Target, a DUF736 domain-containing protein: MATIGTFTQTDTGFSGDITTLTINAEKVSIVMVDDGTHENAPTHRVYLGKAEIGAGWAKVSTEKREYLSVKIDDPSLPAPLYARLFADEGGRTHSLIWSRTEDRSSNRSAGARPGRRRQG

Starting binder, a nanobody (VHH): QLQLQESGPGLVKPSETLSLTCTVSGGSVSSRISYWGWIRQPPGKGLEWIGHIYASGVTIYNPSLENRVTISVDTSKNQFSLKLSSVTAADTAVYYCARGLHWRYPPHLFEYRGQGTLVTVSS

Modelled complex:
């Protein structure tokens, strides 16, 4: 799990930066564009300048935290980048958090199972 | 153009359940950028947040009330509701239904509310 960006709220959504070993994007904007009654439709678009580089979906976690599920997908990327935007303590800034959950969950067996499942 | 209208009994006996409904027009209770909630104002006091519900069904309640509160949504009627059990005279208040938007600072800010309905708890 890593913080790959920091955003502040604007009238239309959020503005901030995304920084990884290979990405250094400044003035990224996340703009609310749709009321989003259909589960699969994005509620936000992500821009770098005029280039649309991704989308977001407003959600609430099982821990009852609001977050934005963010997908960045651009022809310069080898694969889509998935992250979640959470409000920081105090609510003034928001952190874009990436985690490698897909790698973790697919170990064969059902969690289970082959790093040795819980039993046997 | 969004309109919120409270309805329900204005008089509730002690120990019974207070039940209110909010009818939404000009918007959808299924909006994923909205949350729908209840606030109240006891006589001579400030506003008290009761709780709210997201389109996903996740609820967040005021800890002081959470063991007595249920908020739910009826998407077929475009309504959401409040049930507050085991009421006492301390629950007498003007009750408002309200809509907030995700990601607005400060958090839990309701930007739009109904006109309110007085509920009196009395024998």
């Amino acid at each position: 799990m890593a913080t790959i960006g920091t955003f502040t709220q604007t009238d239309t959504g959020f503005s901030g930066d995304i920084t990884t070993l290979t990405i250094n994007a400044e003035k990224v904007s996340i703009v609310m564009v749709d009321d989003g009654t259909h589960e699969n439709a994005p509620t936000h678009r992500v821009y770098l300048g005029k280039a649309e580089i991704g989308a977001g979906w407003a959600k609430v976690s099982t821990e009852k935290r609001e977050y934005l599920s963010v997908k960045i997908d651009d022809p310069s990327l080898p694969a889509p980048l998935y992250a979640r935007l959470f409000a920081d303590e105090g609510g003034r800034t928001h952190s874009l958090i990436w985690s490698r959950t897909e790698d973790r969950s697919s170990n064969r067996s059902a969690g289970a199972r082959p790093g040795r499942r819980r039993q046997g | 153009q969004l309109q919120l209208q409270e309805s329900g009994p204005g008089l509730v006996k002690p120990s019974e359940t207070l039940s209110l409904t909010c009818t939404v027009s000009g918007g959808s209770v299924s909006s994923r950028i909205s949350y729908w909630g209840w606030i109240r104002q006891p006589p001579g006091k400030g506003l008290e947040w009761i709780g709210h519900i997201y389109a996903s069904g996740v609820t967040i309640y005021n800890p002081s009330l959470e063991n007595r509160v249920t908020i739910s949504v009826d998407t077929s009627k475009n309504q959401f509701s409040l049930k507050l059990s085991s009421v006492t005279a301390a629950d007498t208040a003007v009750y408002y239904c309200a809509r907030g938007l995700h990601w607005r600072y400060p958090p839990h800010l309701f930007e739009y509310r109904g006109q309110g309905t007085l509920v009196t708890v009395s024998s």

The site spans several strands of the target and an acidic loop running from D34 to A41. The binder's CDR1 meets that loop, CDR2 lies against target V60, K64 and E66, and CDR3 sets W103 among target F14, Y67 and L68. Numbering is sequential along each chain and follows no antibody scheme.

All structures here are computed, so read every effect on binding as a prediction rather than a measurement. Each mutant is made from the current lead, initially the starting nanobody, and compared with it.

We begin with I60F in CDR2, where the isoleucine rests against target K64. The mutant scores level with the current lead, and I60 stays. Phenylalanine touches the same lysine, so its extra bulk appears to add nothing.

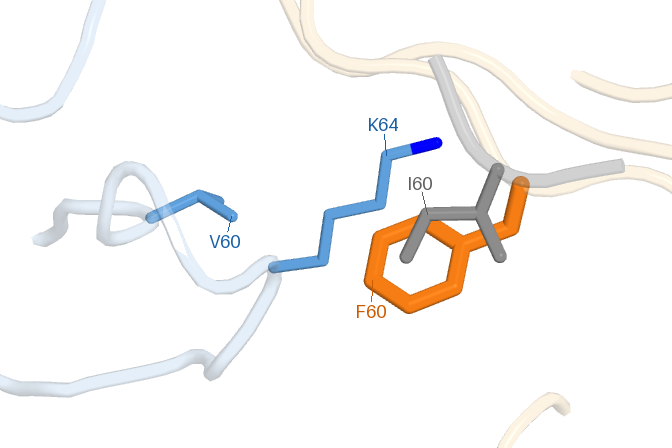
I60F beside target V60 and K64, with the old side chain gray, the new one orange and target residues blue. The close-ups each come from a single predicted structure, whose polar contacts are dashed; only those that persist from model to model count as bonds in the text.

Y105E changes a CDR3 tyrosine that lies against target G91 and R92 and hydrogen-bonds through its backbone to target Q9. The result is about even, so Y105 remains. Glutamate keeps only the G91 contact, and the binder shifts: its R32 reaches target T43, its R104 bonds to the backbone of target D11, and its I33 leaves target D35. These gains and losses may cancel.

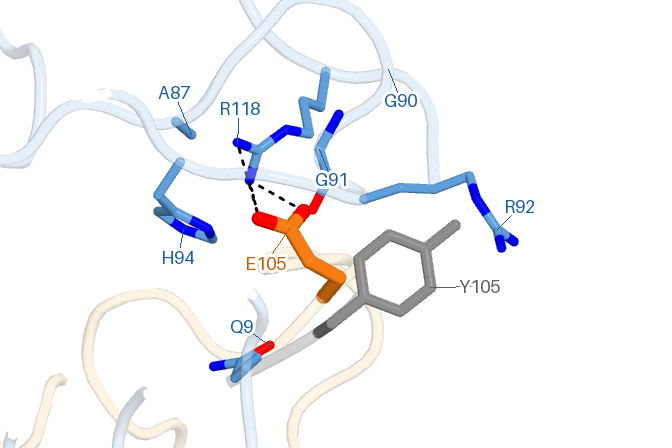
Y105E with target Q9, G90, G91 and R92.

R32Y takes us to CDR1. The arginine pairs backbone to backbone with target D35, hydrogen-bonds to the backbone of G36, H38, E39 and A41, and leans on G36 and E39. This mutant ties with the current lead and is set aside. Tyrosine moves the backbone pairing to target G36 and lies against H38 and E39, suggesting that a large ring can make up for lost hydrogen bonds through surface contact.

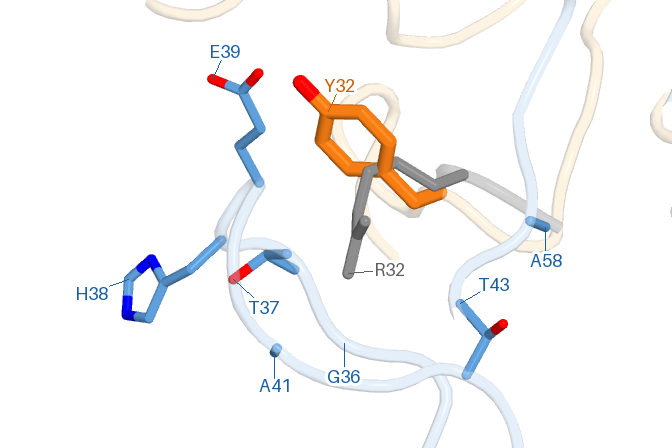
R32Y with target G36, H38, E39 and A41.

R32I replaces the same loop-binding arginine with a branched hydrophobic residue. It scores below the current lead. The mutant cannot be placed reliably on the target, so we have no contacts to interpret. Isoleucine plausibly lacks both arginine's reach and tyrosine's broad face.

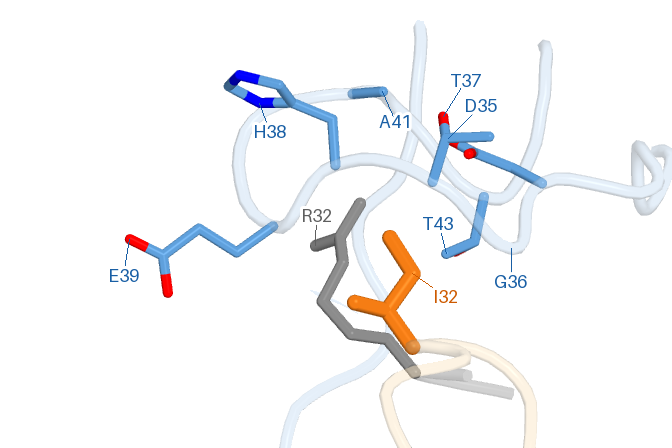
R32I beside the target loop from D35 to A41.

In CDR3, H102L replaces a histidine that touches target A58 and E66. The mutant scores above the current lead and takes its place. Leucine keeps the E66 contact, while binder W103 gains target H44 and A58 and gives up H94. The benefit may be indirect, with leucine letting the neighboring tryptophan settle differently.

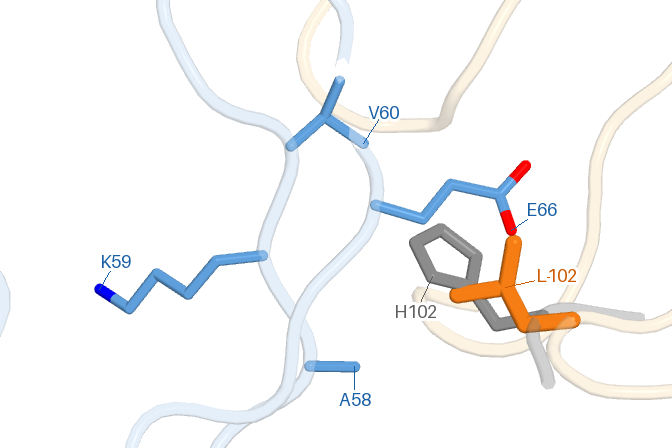
H102L with target A58, K59, V60 and E66.

T59V alters a CDR2 threonine whose backbone hydrogen-bonds to target K64. The score is essentially unchanged, and T59 is retained. Valine has a similar shape and makes the same backbone bond, so the hydroxyl seems dispensable.

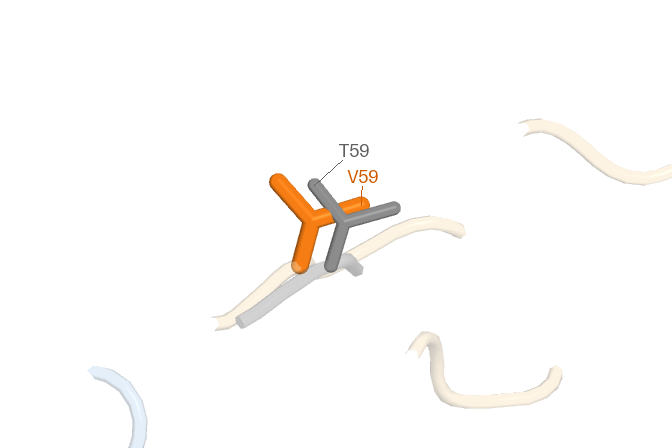
T59V, with no target residue near enough to draw.

Now consider R32Q. In the current lead, the arginine pairs with the backbone of target D35 and both touches E39 and bonds to its backbone. Glutamine scores below arginine. It pairs with target G36 instead and lies along G36 to E39, while binder Y105 loses target R92. Contact from this smaller side chain apparently cannot replace what arginine supplies.

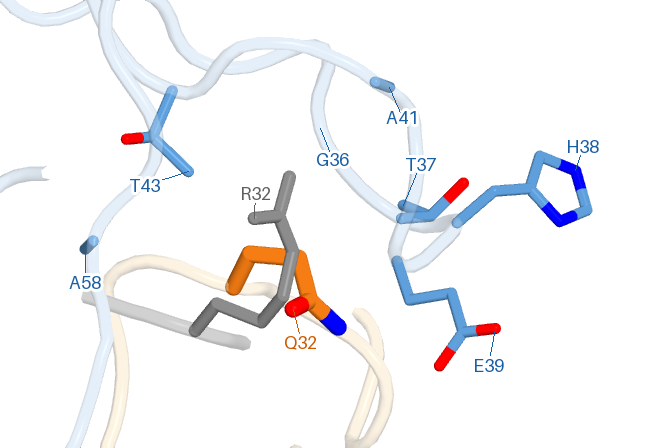
R32Q with target G36, T37, H38 and E39.

T59R puts a long, positive side chain on the residue whose backbone holds target K64. This mutant scores below the current lead. The bond survives and binder Y105 even gains target G90, so the contacts do not explain the drop.

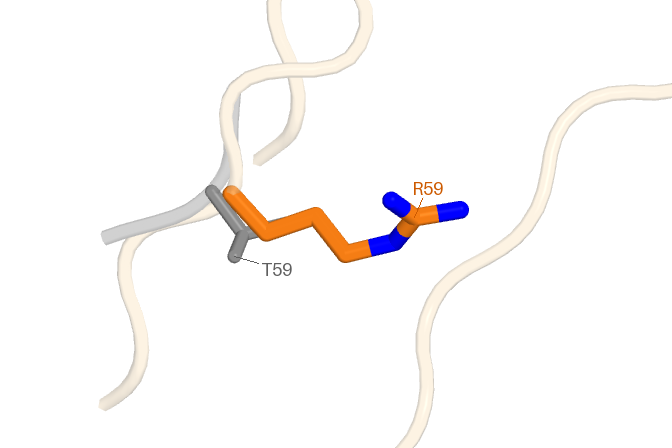
T59R, shown with no target residue in range.

With R32V, a small branched residue replaces the arginine that grips target D35 and E39. The score falls far below that of the current lead. No dependable binding arrangement emerges, as with isoleucine, which suggests that short hydrophobic side chains suit this polar loop poorly.

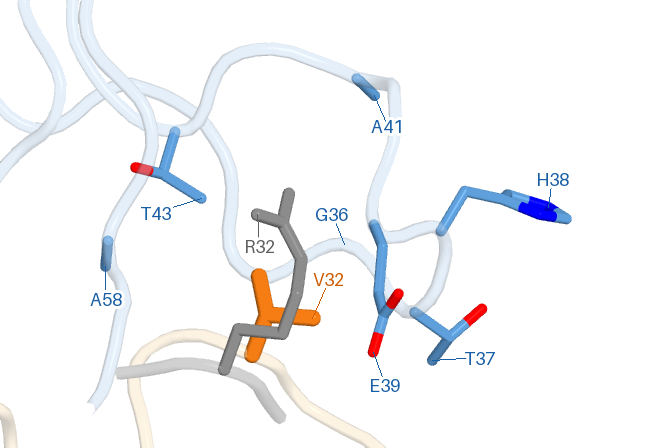
R32V with target G36, H38, E39 and A41.

Next door, I33F enlarges a side chain nestled against target M32, D35 and T43. The mutant scores far below the current lead. Its position on the target is uncertain, but one reasonable inference is that a rigid ring does not fit the space isoleucine fills.

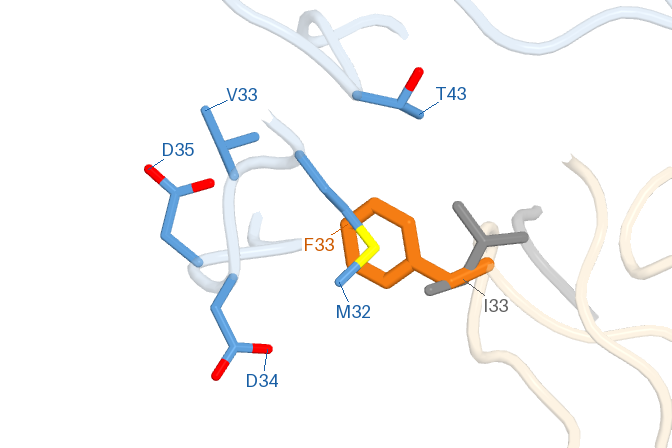
I33F with target M32, D35 and T43.

S30R changes a CDR1 serine that only grazes target G36 and T37. It scores above the current lead and is carried forward with H102L. Arginine lies against target T37. Farther away, binder W103 gains a backbone hydrogen bond to target E66, and binder Y105 reaches target G90. The longer side chain probably closes a gap, and its charge may complement the acidic loop.

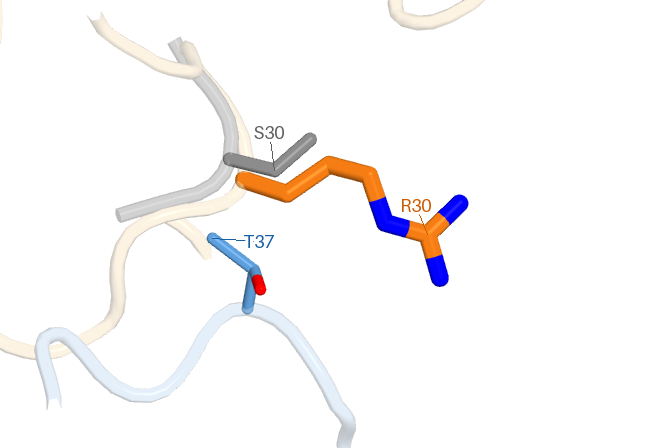
S30R beside target T37.

I60F returns, now on H102L+S30R, where the isoleucine still contacts target K64. Here it scores below the current lead. Phenylalanine keeps that contact, but binder W103 loses its backbone bond to target E66 and binder Y105 leaves target G90. A mutation tolerated in one background can cost something in another, perhaps by disturbing how the whole binder sits.

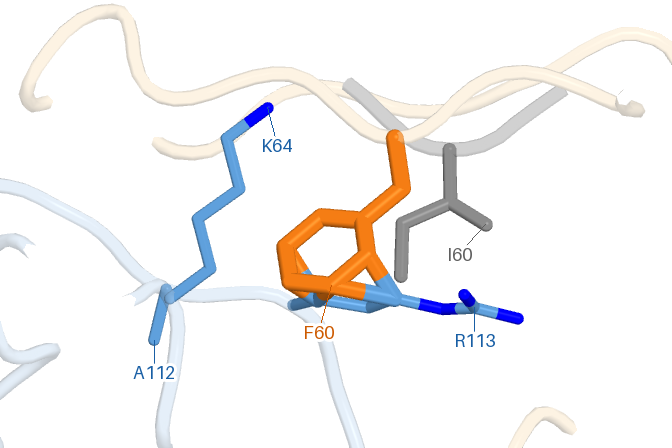
I60F with target K64, A112 and R113.

Y54S removes a CDR2 tyrosine that presses against target V60 and E66 and hydrogen-bonds to E66. Serine scores far below tyrosine. It still bonds to E66, and binder S56 picks up V60, but binder V58 loses V60, and binder T59 and I60 both lose target K64. The ring therefore seems to hold CDR2 in position in a way that a hydrogen bond alone cannot.

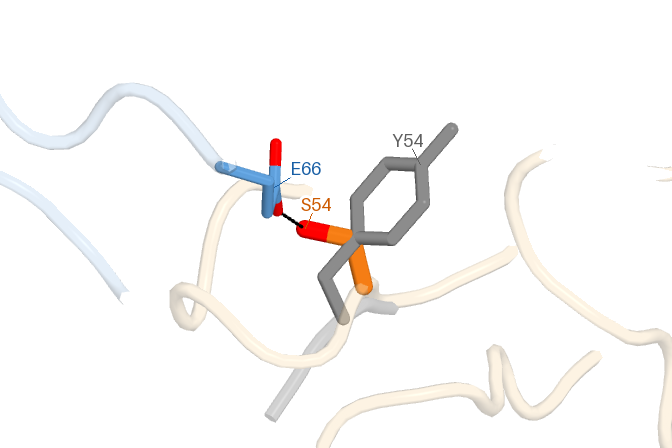
Y54S near target E66, with the old binder laid onto the new pose.

R32N shortens the arginine, which in this lead pairs with the backbone of target D35 and bonds to that of G36, H38 and A41. The mutant comes in far below the current lead. Asparagine retains the H38 and A41 bonds and touches target T43, but lets go of D35 and G36. Binder R30, S31 and W103 also lose interactions with target T37, D35 and E66, respectively. Polarity without length appears insufficient.

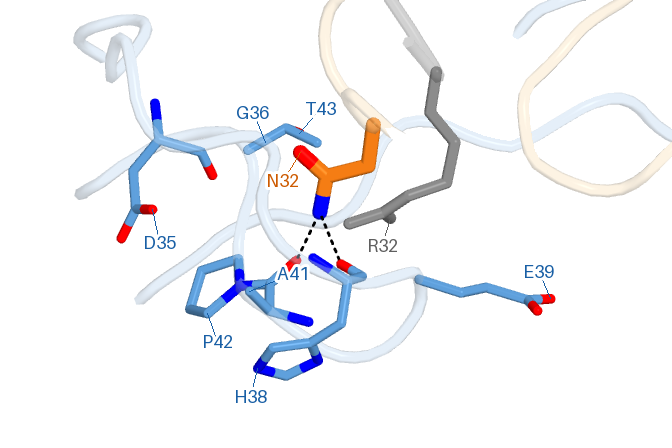
R32N with target D35, G36, H38, A41 and T43.

R104L replaces a CDR3 arginine that merely brushes target Q9. It scores below the current lead. Leucine makes no consistent contact with the target, and binder R32 gains a backbone pairing with target G36. Neither observation clearly accounts for the loss.

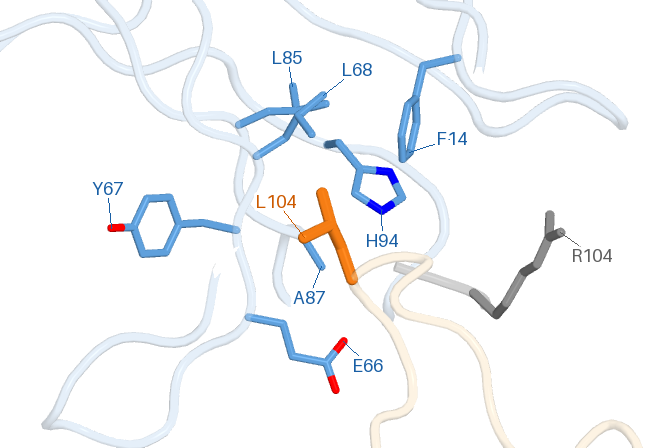
R104L with target F14, E66, Y67 and L68, the old binder laid onto the new pose.

L101R changes a CDR3 leucine that has no lasting contact with the target. The mutant scores above the current lead and replaces it. Arginine only skims target D35, too little for direct contact to explain the gain, though attraction to the acidic loop may contribute.

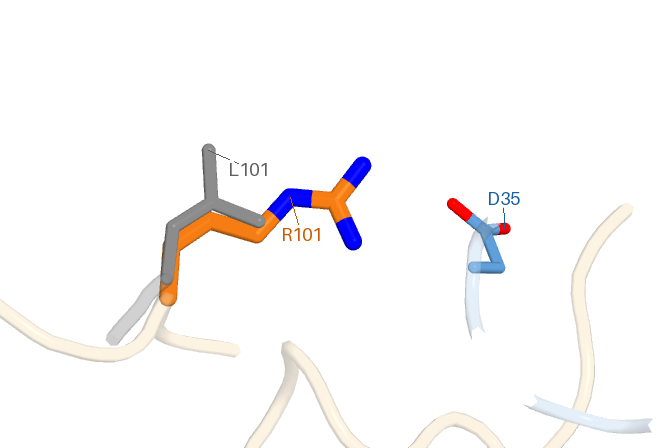
L101R beside target D35.

The best design of the series is S30R+L101R+H102L, which scores far above the start and has a confidently predicted interface.

Its sequence: QLQLQESGPGLVKPSETLSLTCTVSGGSVRSRISYWGWIRQPPGKGLEWIGHIYASGVTIYNPSLENRVTISVDTSKNQFSLKLSSVTAADTAVYYCARGRLWRYPPHLFEYRGQGTLVTVSS

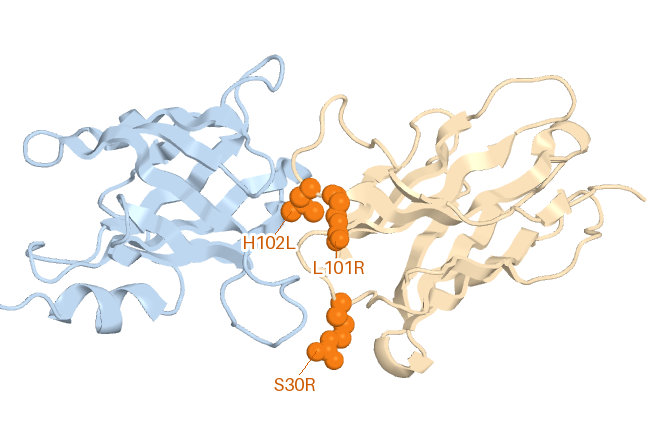
The final complex, with the target pale blue, the binder pale orange and the side chains of S30R+L101R+H102L as orange spheres.

What does this target want from a binder? At its acidic loop, the predictions favor long, positive side chains: binder R32 bonding to the loop's backbone, R30 against target T37, and R101 near target D35. Beside them, binder S31 bonds to the backbone of target D35, and the aliphatic I33 fits against target M32 and T43.

On the strands, they favor aromatic and hydrophobic contact supported by backbone hydrogen bonds. Binder Y54 covers target V60 and E66, while binder V58, T59 and I60 hold target K64. Leucine is preferred to histidine at binder position 102, next to W103, which contacts target F14, H44, A58, Y67 and L68 but is never itself varied.

In the backgrounds tried, the binder tolerates Y32, V59 and E105 without gain. The predictions argue against smaller side chains at 32, phenylalanine at 33 or 60, loss of the ring at 54, arginine at 59 and leucine at 104.